# Minibinder replacements against a cupin type-2 domain-containing protein from Candidatus Moranbacteria

Target: MNIILQDKARFFDDPEGRRAWIYGFSEYEFQYDEQQSRTVLKWHHHEKIWETIYIIEGELITRWKENGEEKEQAVKAGDLIEPGFVSHTFENRSDGVTKFITVKLVLSGKDKKEVIEKDKVYD

Starting binder: GKRETLDRIQSSLARLSKDPDPPEADVDEVKSMVVPLANRLDMLQALFPLFRQVKDGFVAKDYKRVVAVFQQIAAQMAGRVGAEEAAAQ

Backbone model:
Amino acid sequence: MNIILQDKARFFDDPEGRRAWIYGFSEYEFQYDEQQSRTVLKWHHHEKIWETIYIIEGELITRWKENGEEKEQAVKAGDLIEPGFVSHTFENRSDGVTKFITVKLVLSGKDKKEVIEKDKVYD
Amino acid sequence: GKRETLDRIQSSLARLSKDPDPPEADVDEVKSMVVPLANRLDMLQALFPLFRQVKDGFVAKDYKRVVAVFQQIAAQMAGRVGAEEAAAQ
């Protein structure tokens, strides 16, 4: 039995408006995330991790690139996003905070914690 | 450029496809070339179903299967590289 209380999670407060409580393991990372109202995160893609996002509360616009075009789709509580290696961002166009879970699976590599922390390729 | 990276990928895959037990490190090195090239070609979304199979193969440690999926990805990228070269002529 392993229990990690939230006050033991690594806290990350991004000036772009995302707050994260991060629970690191050897092969994956679990996050509880809050994205502030009226924010847009930086565009990026991953090359070494496979990410799954589940919306707990609120609304989010998923924006991604496909054949040189930007696409978007609204998601809400209960929806799941799997970006894979696709270039994307998340935009909160609402007046509320959007709450979500992020799971980051490291596919390969010797130092998997360092891989997770560094595997964002900004556009 | 893009053609040179594709040639390196295809050369590595030709060797690895003949290995009954390809080492994870060699397959990971191929991934490190494939994903950036797919991004430069605007193919990350088009290749998503195949990249999901790559993910499944890494999770299962089935590197022979991953090599086979990378061969399919490389074939599609080769088509896009050829089309870009023809358009740029």

All structures and outcomes here were computed by a prediction model, not measured, and real binding may differ.

## Trial 1: p.Leu44Pro

The replacement p.Leu44Pro was predicted to bind far more tightly and became the incumbent. In the loop between binder helices 2 and 3, leucine had rested against target His45, Phe85 and Val86. Proline kept Phe85 and Val86, while binder Asn39 picked up His45. The contacts hardly explain so large a gain; proline may have stiffened the loop in a useful shape.

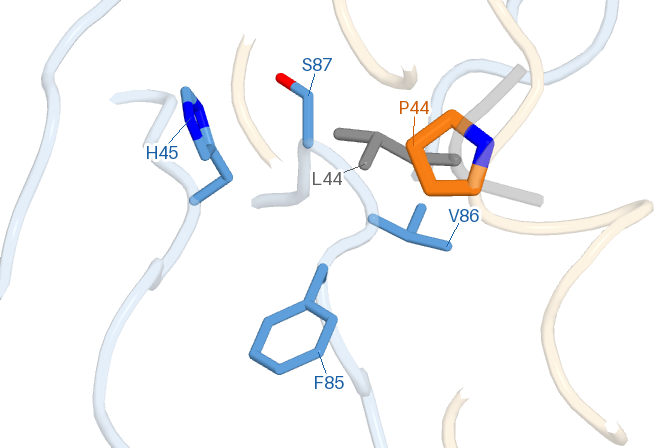
p.Leu44Pro near target His45, Phe85, Val86 and Ser87, with the old side chain gray, the new one orange and target residues blue. Dashes in these pictures mark polar contacts in a single prediction; the description keeps to bonds found in a majority of the models.

## Trial 2: p.Asn39His + p.Asp42Asn

This pair was expected to enhance affinity and was carried forward. On helix 2, His39 preserved asparagine's contact with target His45 and its hydrogen bond to the Phe85 backbone, and also reached Ser87. In the binder loop, Asn42 added target Gly68 to the existing Asn67 contact. Either the broader polar ring or the removal of a negative charge could have helped.

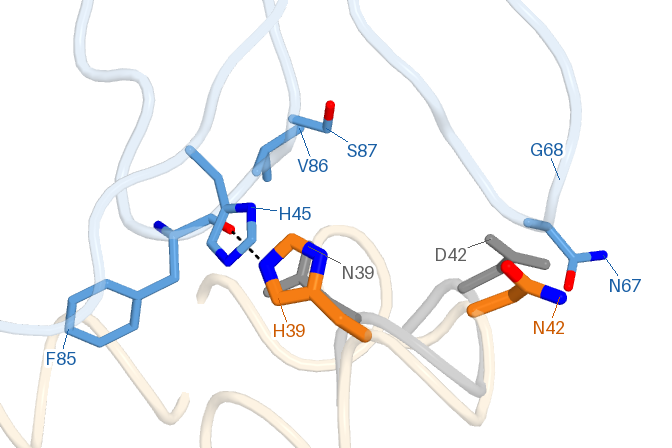
p.Asn39His + p.Asp42Asn with target His45, Asn67, Gly68, Phe85, Val86 and Ser87.

## Trial 3: p.His39Tyr + p.Lys55Val + p.Phe58Met

These replacements ranked far worse than the incumbent. The binder shifted, and Tyr39 gave up histidine's contacts, only grazing target Leu105. On helix 3, Lys55 had lain against target Trp50 and Leu107, and Phe58 against Leu107 and Ser108; neither successor held a stable contact. With both helices affected, no single cause stood out.

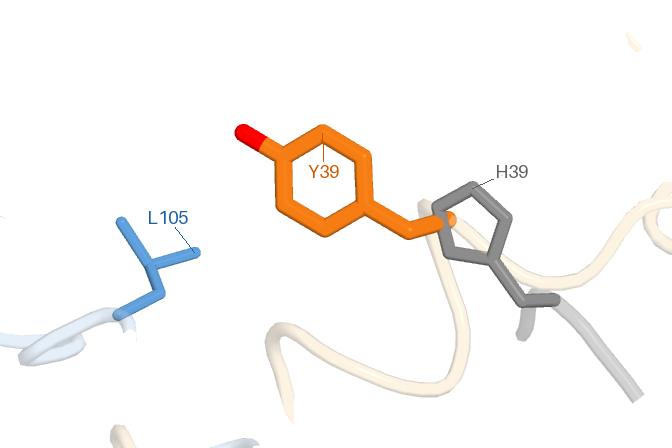
p.His39Tyr near target Leu105, with the old binder laid onto the new pose.

## Trial 4: p.Asp7Glu + p.Ala25Glu + p.Lys31Phe

The model judged this combination more likely to bind, making it the incumbent. Binder positions 7 and 25 had no lasting target contact before or after. On helix 2, Phe31 traded lysine's hydrogen bond to the target Glu47 backbone for contacts with Lys48, Phe85, Leu107 and Ser108. Target Lys48 also gained a salt bridge with binder Asp28 and a hydrogen bond with Ser32. An aromatic ring plausibly suited this partly hydrophobic patch, though it was not tested alone.

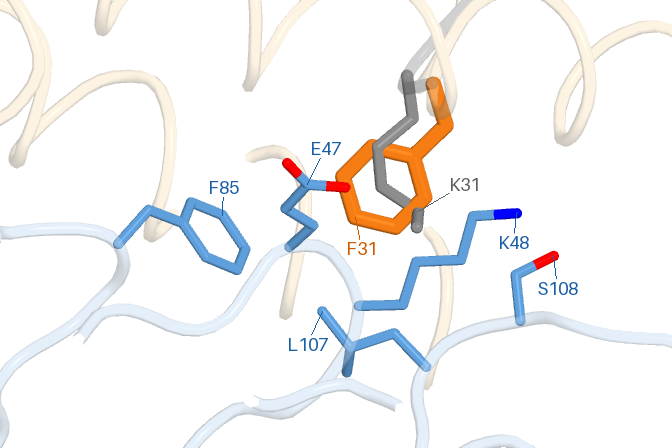
p.Lys31Phe among target Glu47, Lys48, Phe85, Leu107 and Ser108.

## Trial 5: p.His39Asn + p.Lys55Met

Together these were expected to reduce affinity, and were dropped. Asn39 still bonded to the target Phe85 backbone, but lacked the Ser87 contact and the hydrogen bond to His45 that histidine made in the incumbent. Met55 retained target Trp50 and Leu107. The shorter reach at 39 or the missing charge at 55 may have been responsible.

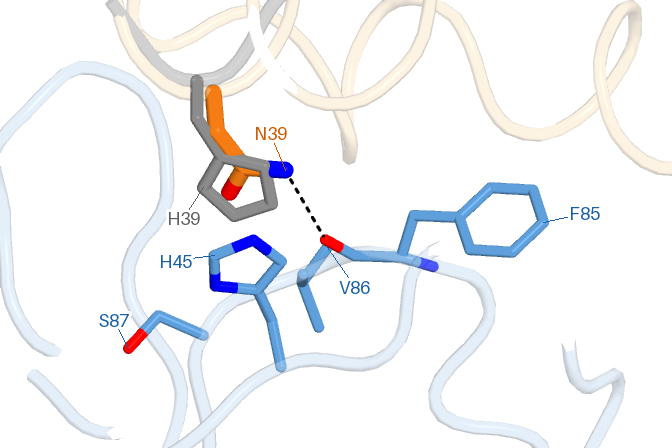
p.His39Asn beside target His45, Phe85, Val86 and Ser87.

## Trial 6: p.Glu24Tyr + p.His39Tyr + p.Phe48Leu

This variant was predicted to bind much more weakly. Tyr24 formed a hydrogen bond to the target Gly109 backbone, where glutamate had only brushed the surface. However, Tyr39 touched target His45 and Ser87 without histidine's hydrogen bonds, and Leu48, on helix 3, kept Trp50 and Gly84 but lost Glu82. The new bond apparently could not compensate.

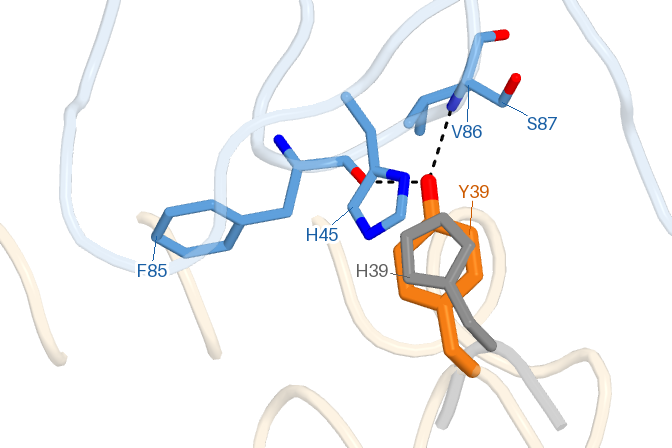
p.His39Tyr with target His45, Phe85, Val86 and Ser87.

## Trial 7: p.Gln45Val + p.Phe51Arg + p.Val59Leu

These helix 3 replacements were predicted to be strongly damaging. Val45 kept target Glu66 but lost Val86, while Leu59 made firmer contact with Leu107. Arg51 still met target Phe85, though it put a charge where aromatic rings had been in contact, a probable cost. Binder His39 also lost its hydrogen bond to target His45.

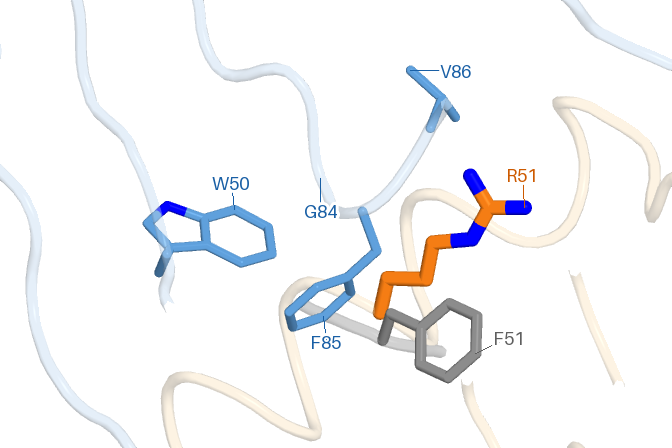
p.Phe51Arg near target Trp50, Gly84, Phe85 and Val86.

## Trial 8: p.Phe31Trp + p.Pro44Tyr + p.Arg52Trp

The three ranked far worse, and the model could not place the binder reliably. Previously, Phe31 had occupied the patch around target Phe85 and Leu107, Pro44 had touched Val86, and Arg52 had lain against Trp50. The larger rings may have crowded the interface, but there were no dependable new contacts to confirm this.

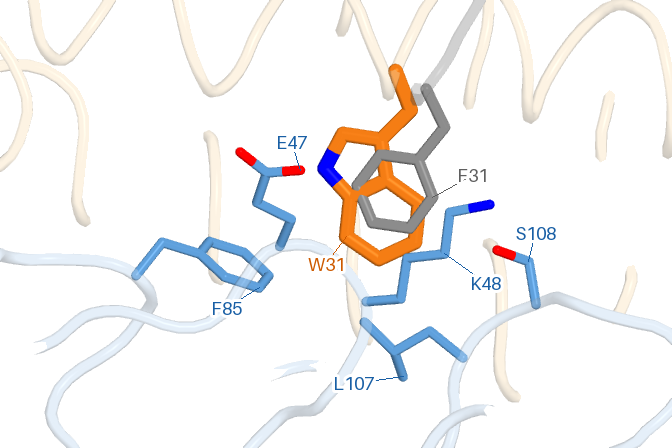
p.Phe31Trp with target Glu47, Lys48, Phe85, Leu107 and Ser108.

## Trial 9: p.Phe31Tyr + p.Phe58Trp + p.Arg80Tyr

By the model, this design was much less likely to bind. Tyr31 kept phenylalanine's contacts except target Ser108, and Trp58 still covered Leu107 and Ser108. On helix 4, Tyr80 lost arginine's faint contact with target Asn67. Such modest differences did not explain the size of the drop.

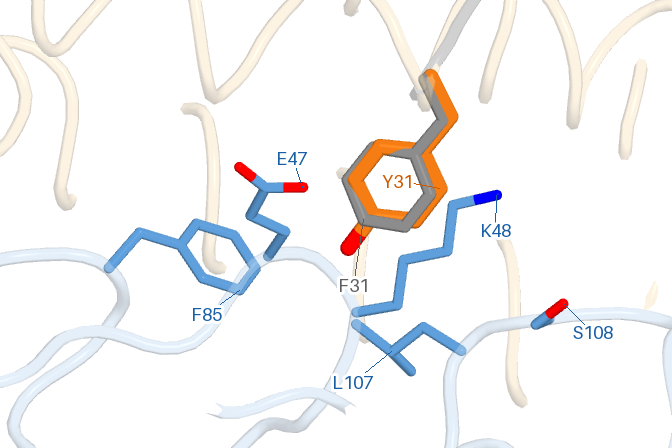
p.Phe31Tyr beside target Glu47, Lys48, Phe85, Leu107 and Ser108.

## Trial 10: p.Phe31Tyr + p.Pro44Leu

A large reduction in affinity was expected from this pair. Tyr31 added hydrogen bonds to the target Glu47 and Lys48 backbone, and Leu44 touched Phe85 as well as Val86. Meanwhile, binder His39 lost its bonds to target His45 and Phe85, finding Asp123 instead. Undoing the proline was a likely contributor, given trial 1, although tyrosine may have added to the cost.

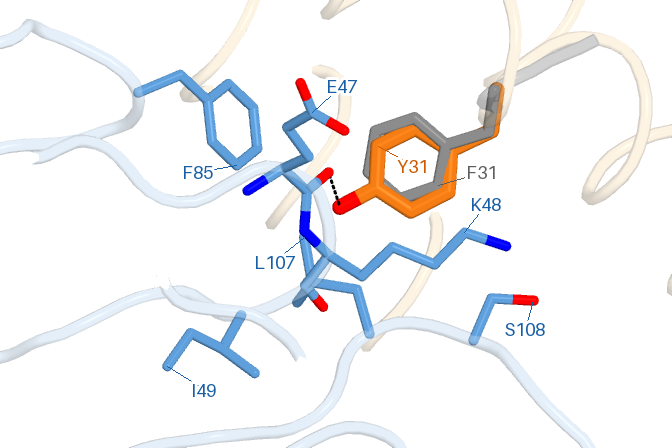
p.Phe31Tyr among target Glu47, Lys48, Ile49, Phe85, Leu107 and Ser108.

## Trial 11: p.Lys55Leu

On its own, p.Lys55Leu ranked worse. Leucine met target Trp50 and Leu107 just as lysine had, but binder Phe31 lost target Ser108 and His39 lost its hydrogen bond to His45. Lysine's long, flexible chain may offer hydrophobic contact while leaving its charged tip in water, a combination that leucine, methionine and valine all lack.

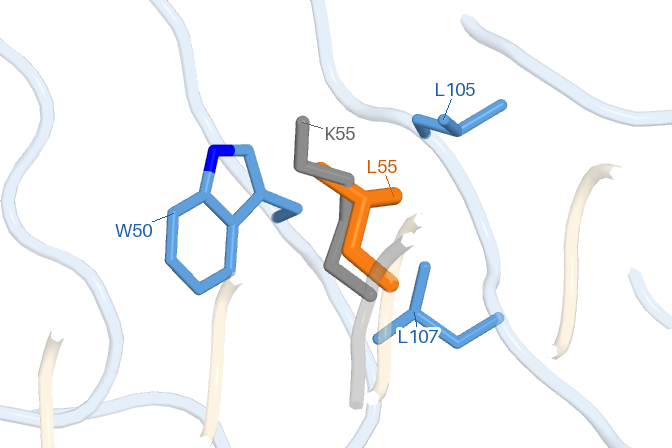
p.Lys55Leu against target Trp50, Leu105 and Leu107.

## Trial 12: p.Phe51Tyr

Weaker binding was predicted for p.Phe51Tyr. Tyrosine kept target Phe85 and added Trp50, so lost contacts were not the explanation. A polar hydroxyl may have been costly to bury beside these aromatic rings, which would also fit the result with arginine here.

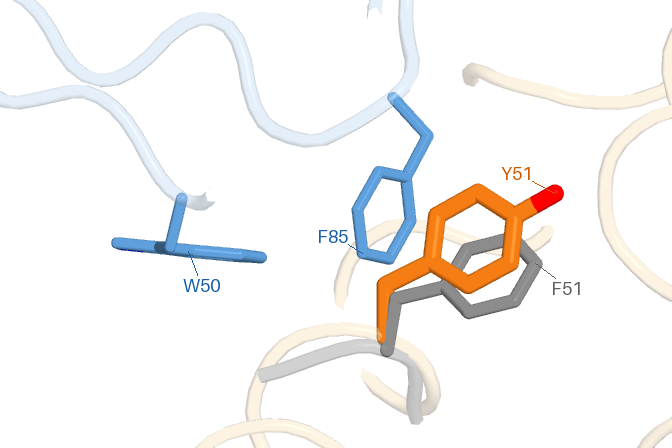
p.Phe51Tyr beside target Trp50 and Phe85.

## Trial 13: p.Phe48Leu + p.Arg80Pro

The model rated this pair as damaging. Phe48 had spanned target Trp50, Glu82 and Gly84, whereas leucine reached only Gly84, suggesting that this surface favored a broad ring. Pro80 gave up a marginal contact with target Asn67 and could also have disturbed helix 4, so the cause remained uncertain.

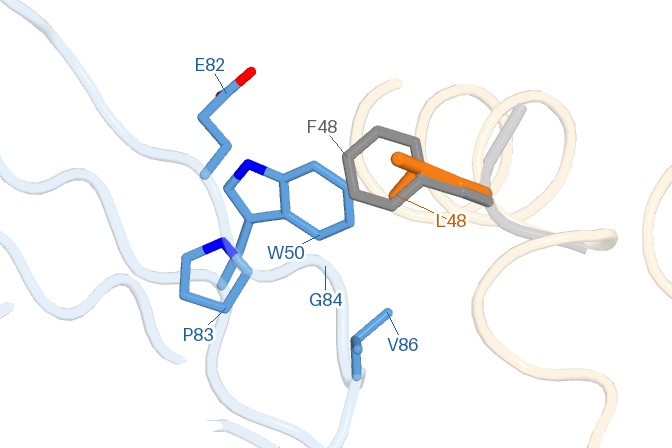
p.Phe48Leu near target Trp50, Glu82, Pro83, Gly84 and Val86.

## Trial 14: p.Glu24Ser + p.Phe31Met + p.Val35Phe

These helix 2 replacements were expected to reduce affinity sharply. Ser24 lost a glancing contact, and Phe35 simply matched valine's contacts with target Glu47 and Phe85. Met31 only skimmed target Glu47 and Lys48, leaving Phe85, Leu107 and Ser108, while binder Asp28 and Ser32 lost their bonds to Lys48. The ring at 31 may have supported that whole arrangement.

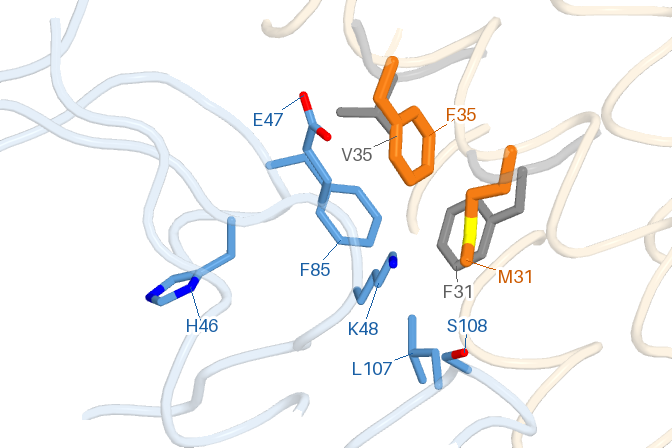
p.Phe31Met + p.Val35Phe with target His46, Glu47, Lys48, Phe85, Leu107 and Ser108.

## Trial 15: p.Asp28Ser + p.Arg52Leu + p.Lys55Leu

This set ranked far below the incumbent. Short, neutral Ser28 lost aspartate's salt bridge to target Lys48 and its hydrogen bond to Ser108; binder Phe31 and Ser32 also let go of Lys48. Both leucines preserved the earlier contacts around target Trp50. Since Leu55 alone had cost less, the replacements at 28 or 52 probably deepened the loss.

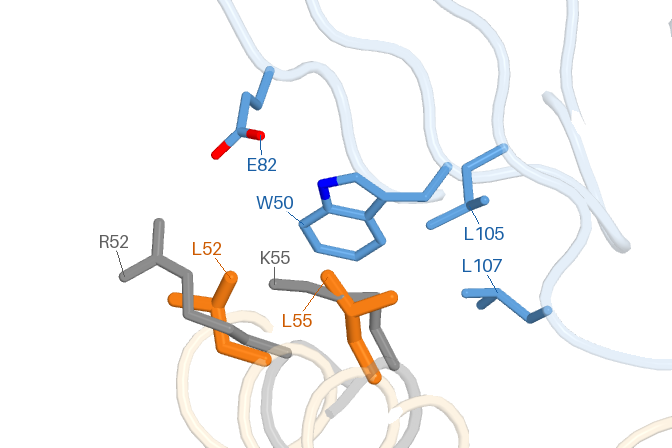
p.Arg52Leu + p.Lys55Leu near target Trp50, Glu82, Leu105 and Leu107.

## Trial 16: p.Phe51Ile + p.Arg52Phe

Much weaker binding was predicted for this pair. Ile51 kept target Phe85 and added Trp50, Phe52 stayed against Trp50, and binder Phe48 lost Glu82. The contacts explained little. Isoleucine's branched shape may have fitted poorly, or the positive charge near target Glu82, with which Arg52 had paired in the starting design, may have been missed.

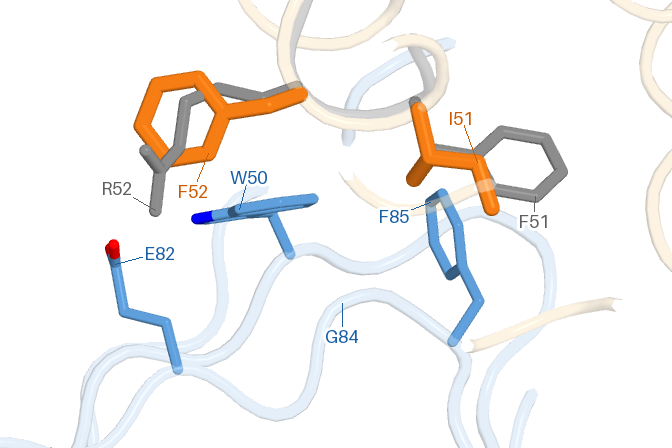
p.Phe51Ile + p.Arg52Phe with target Trp50, Glu82, Gly84 and Phe85.

## The resulting design

The best design came from trial 4 and carried p.Asp7Glu + p.Ala25Glu + p.Lys31Phe + p.Asn39His + p.Asp42Asn + p.Leu44Pro. It ranked far better than the start, with a confidently predicted interface.

Final binder: GKRETLERIQSSLARLSKDPDPPEEDVDEVFSMVVPLAHRLNMPQALFPLFRQVKDGFVAKDYKRVVAVFQQIAAQMAGRVGAEEAAAQ

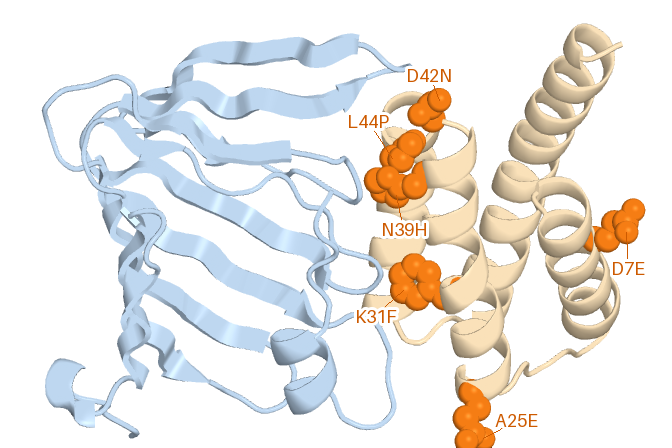
The final complex, with the target pale blue, the binder pale orange and side chains that differ from the start as orange spheres.

## What the target favors

The predictions favored two binder helices joined by a loop containing Pro44, the clearest individual gain. On helix 2, they favored phenylalanine at 31 against target Phe85 and Leu107, an acidic Asp28 and polar Ser32 for target Lys48, and histidine at 39 for hydrogen bonds to target His45 and the Phe85 backbone.

On helix 3, the preferred design placed phenylalanines at 48, 51 and 58 against target Trp50, Phe85 and Leu107 respectively, with long, positively charged Arg52 and Lys55 alongside Trp50.

The predictions argued most directly against leucine at binder positions 44 and 55 and tyrosine at 51. Larger rings at 31, tyrosine at 39, leucine at 48 and loss of charge at 28 or 52 also looked unfavorable, though only in combinations. Extra contacts or added hydrophobicity did not by themselves guarantee better predicted binding.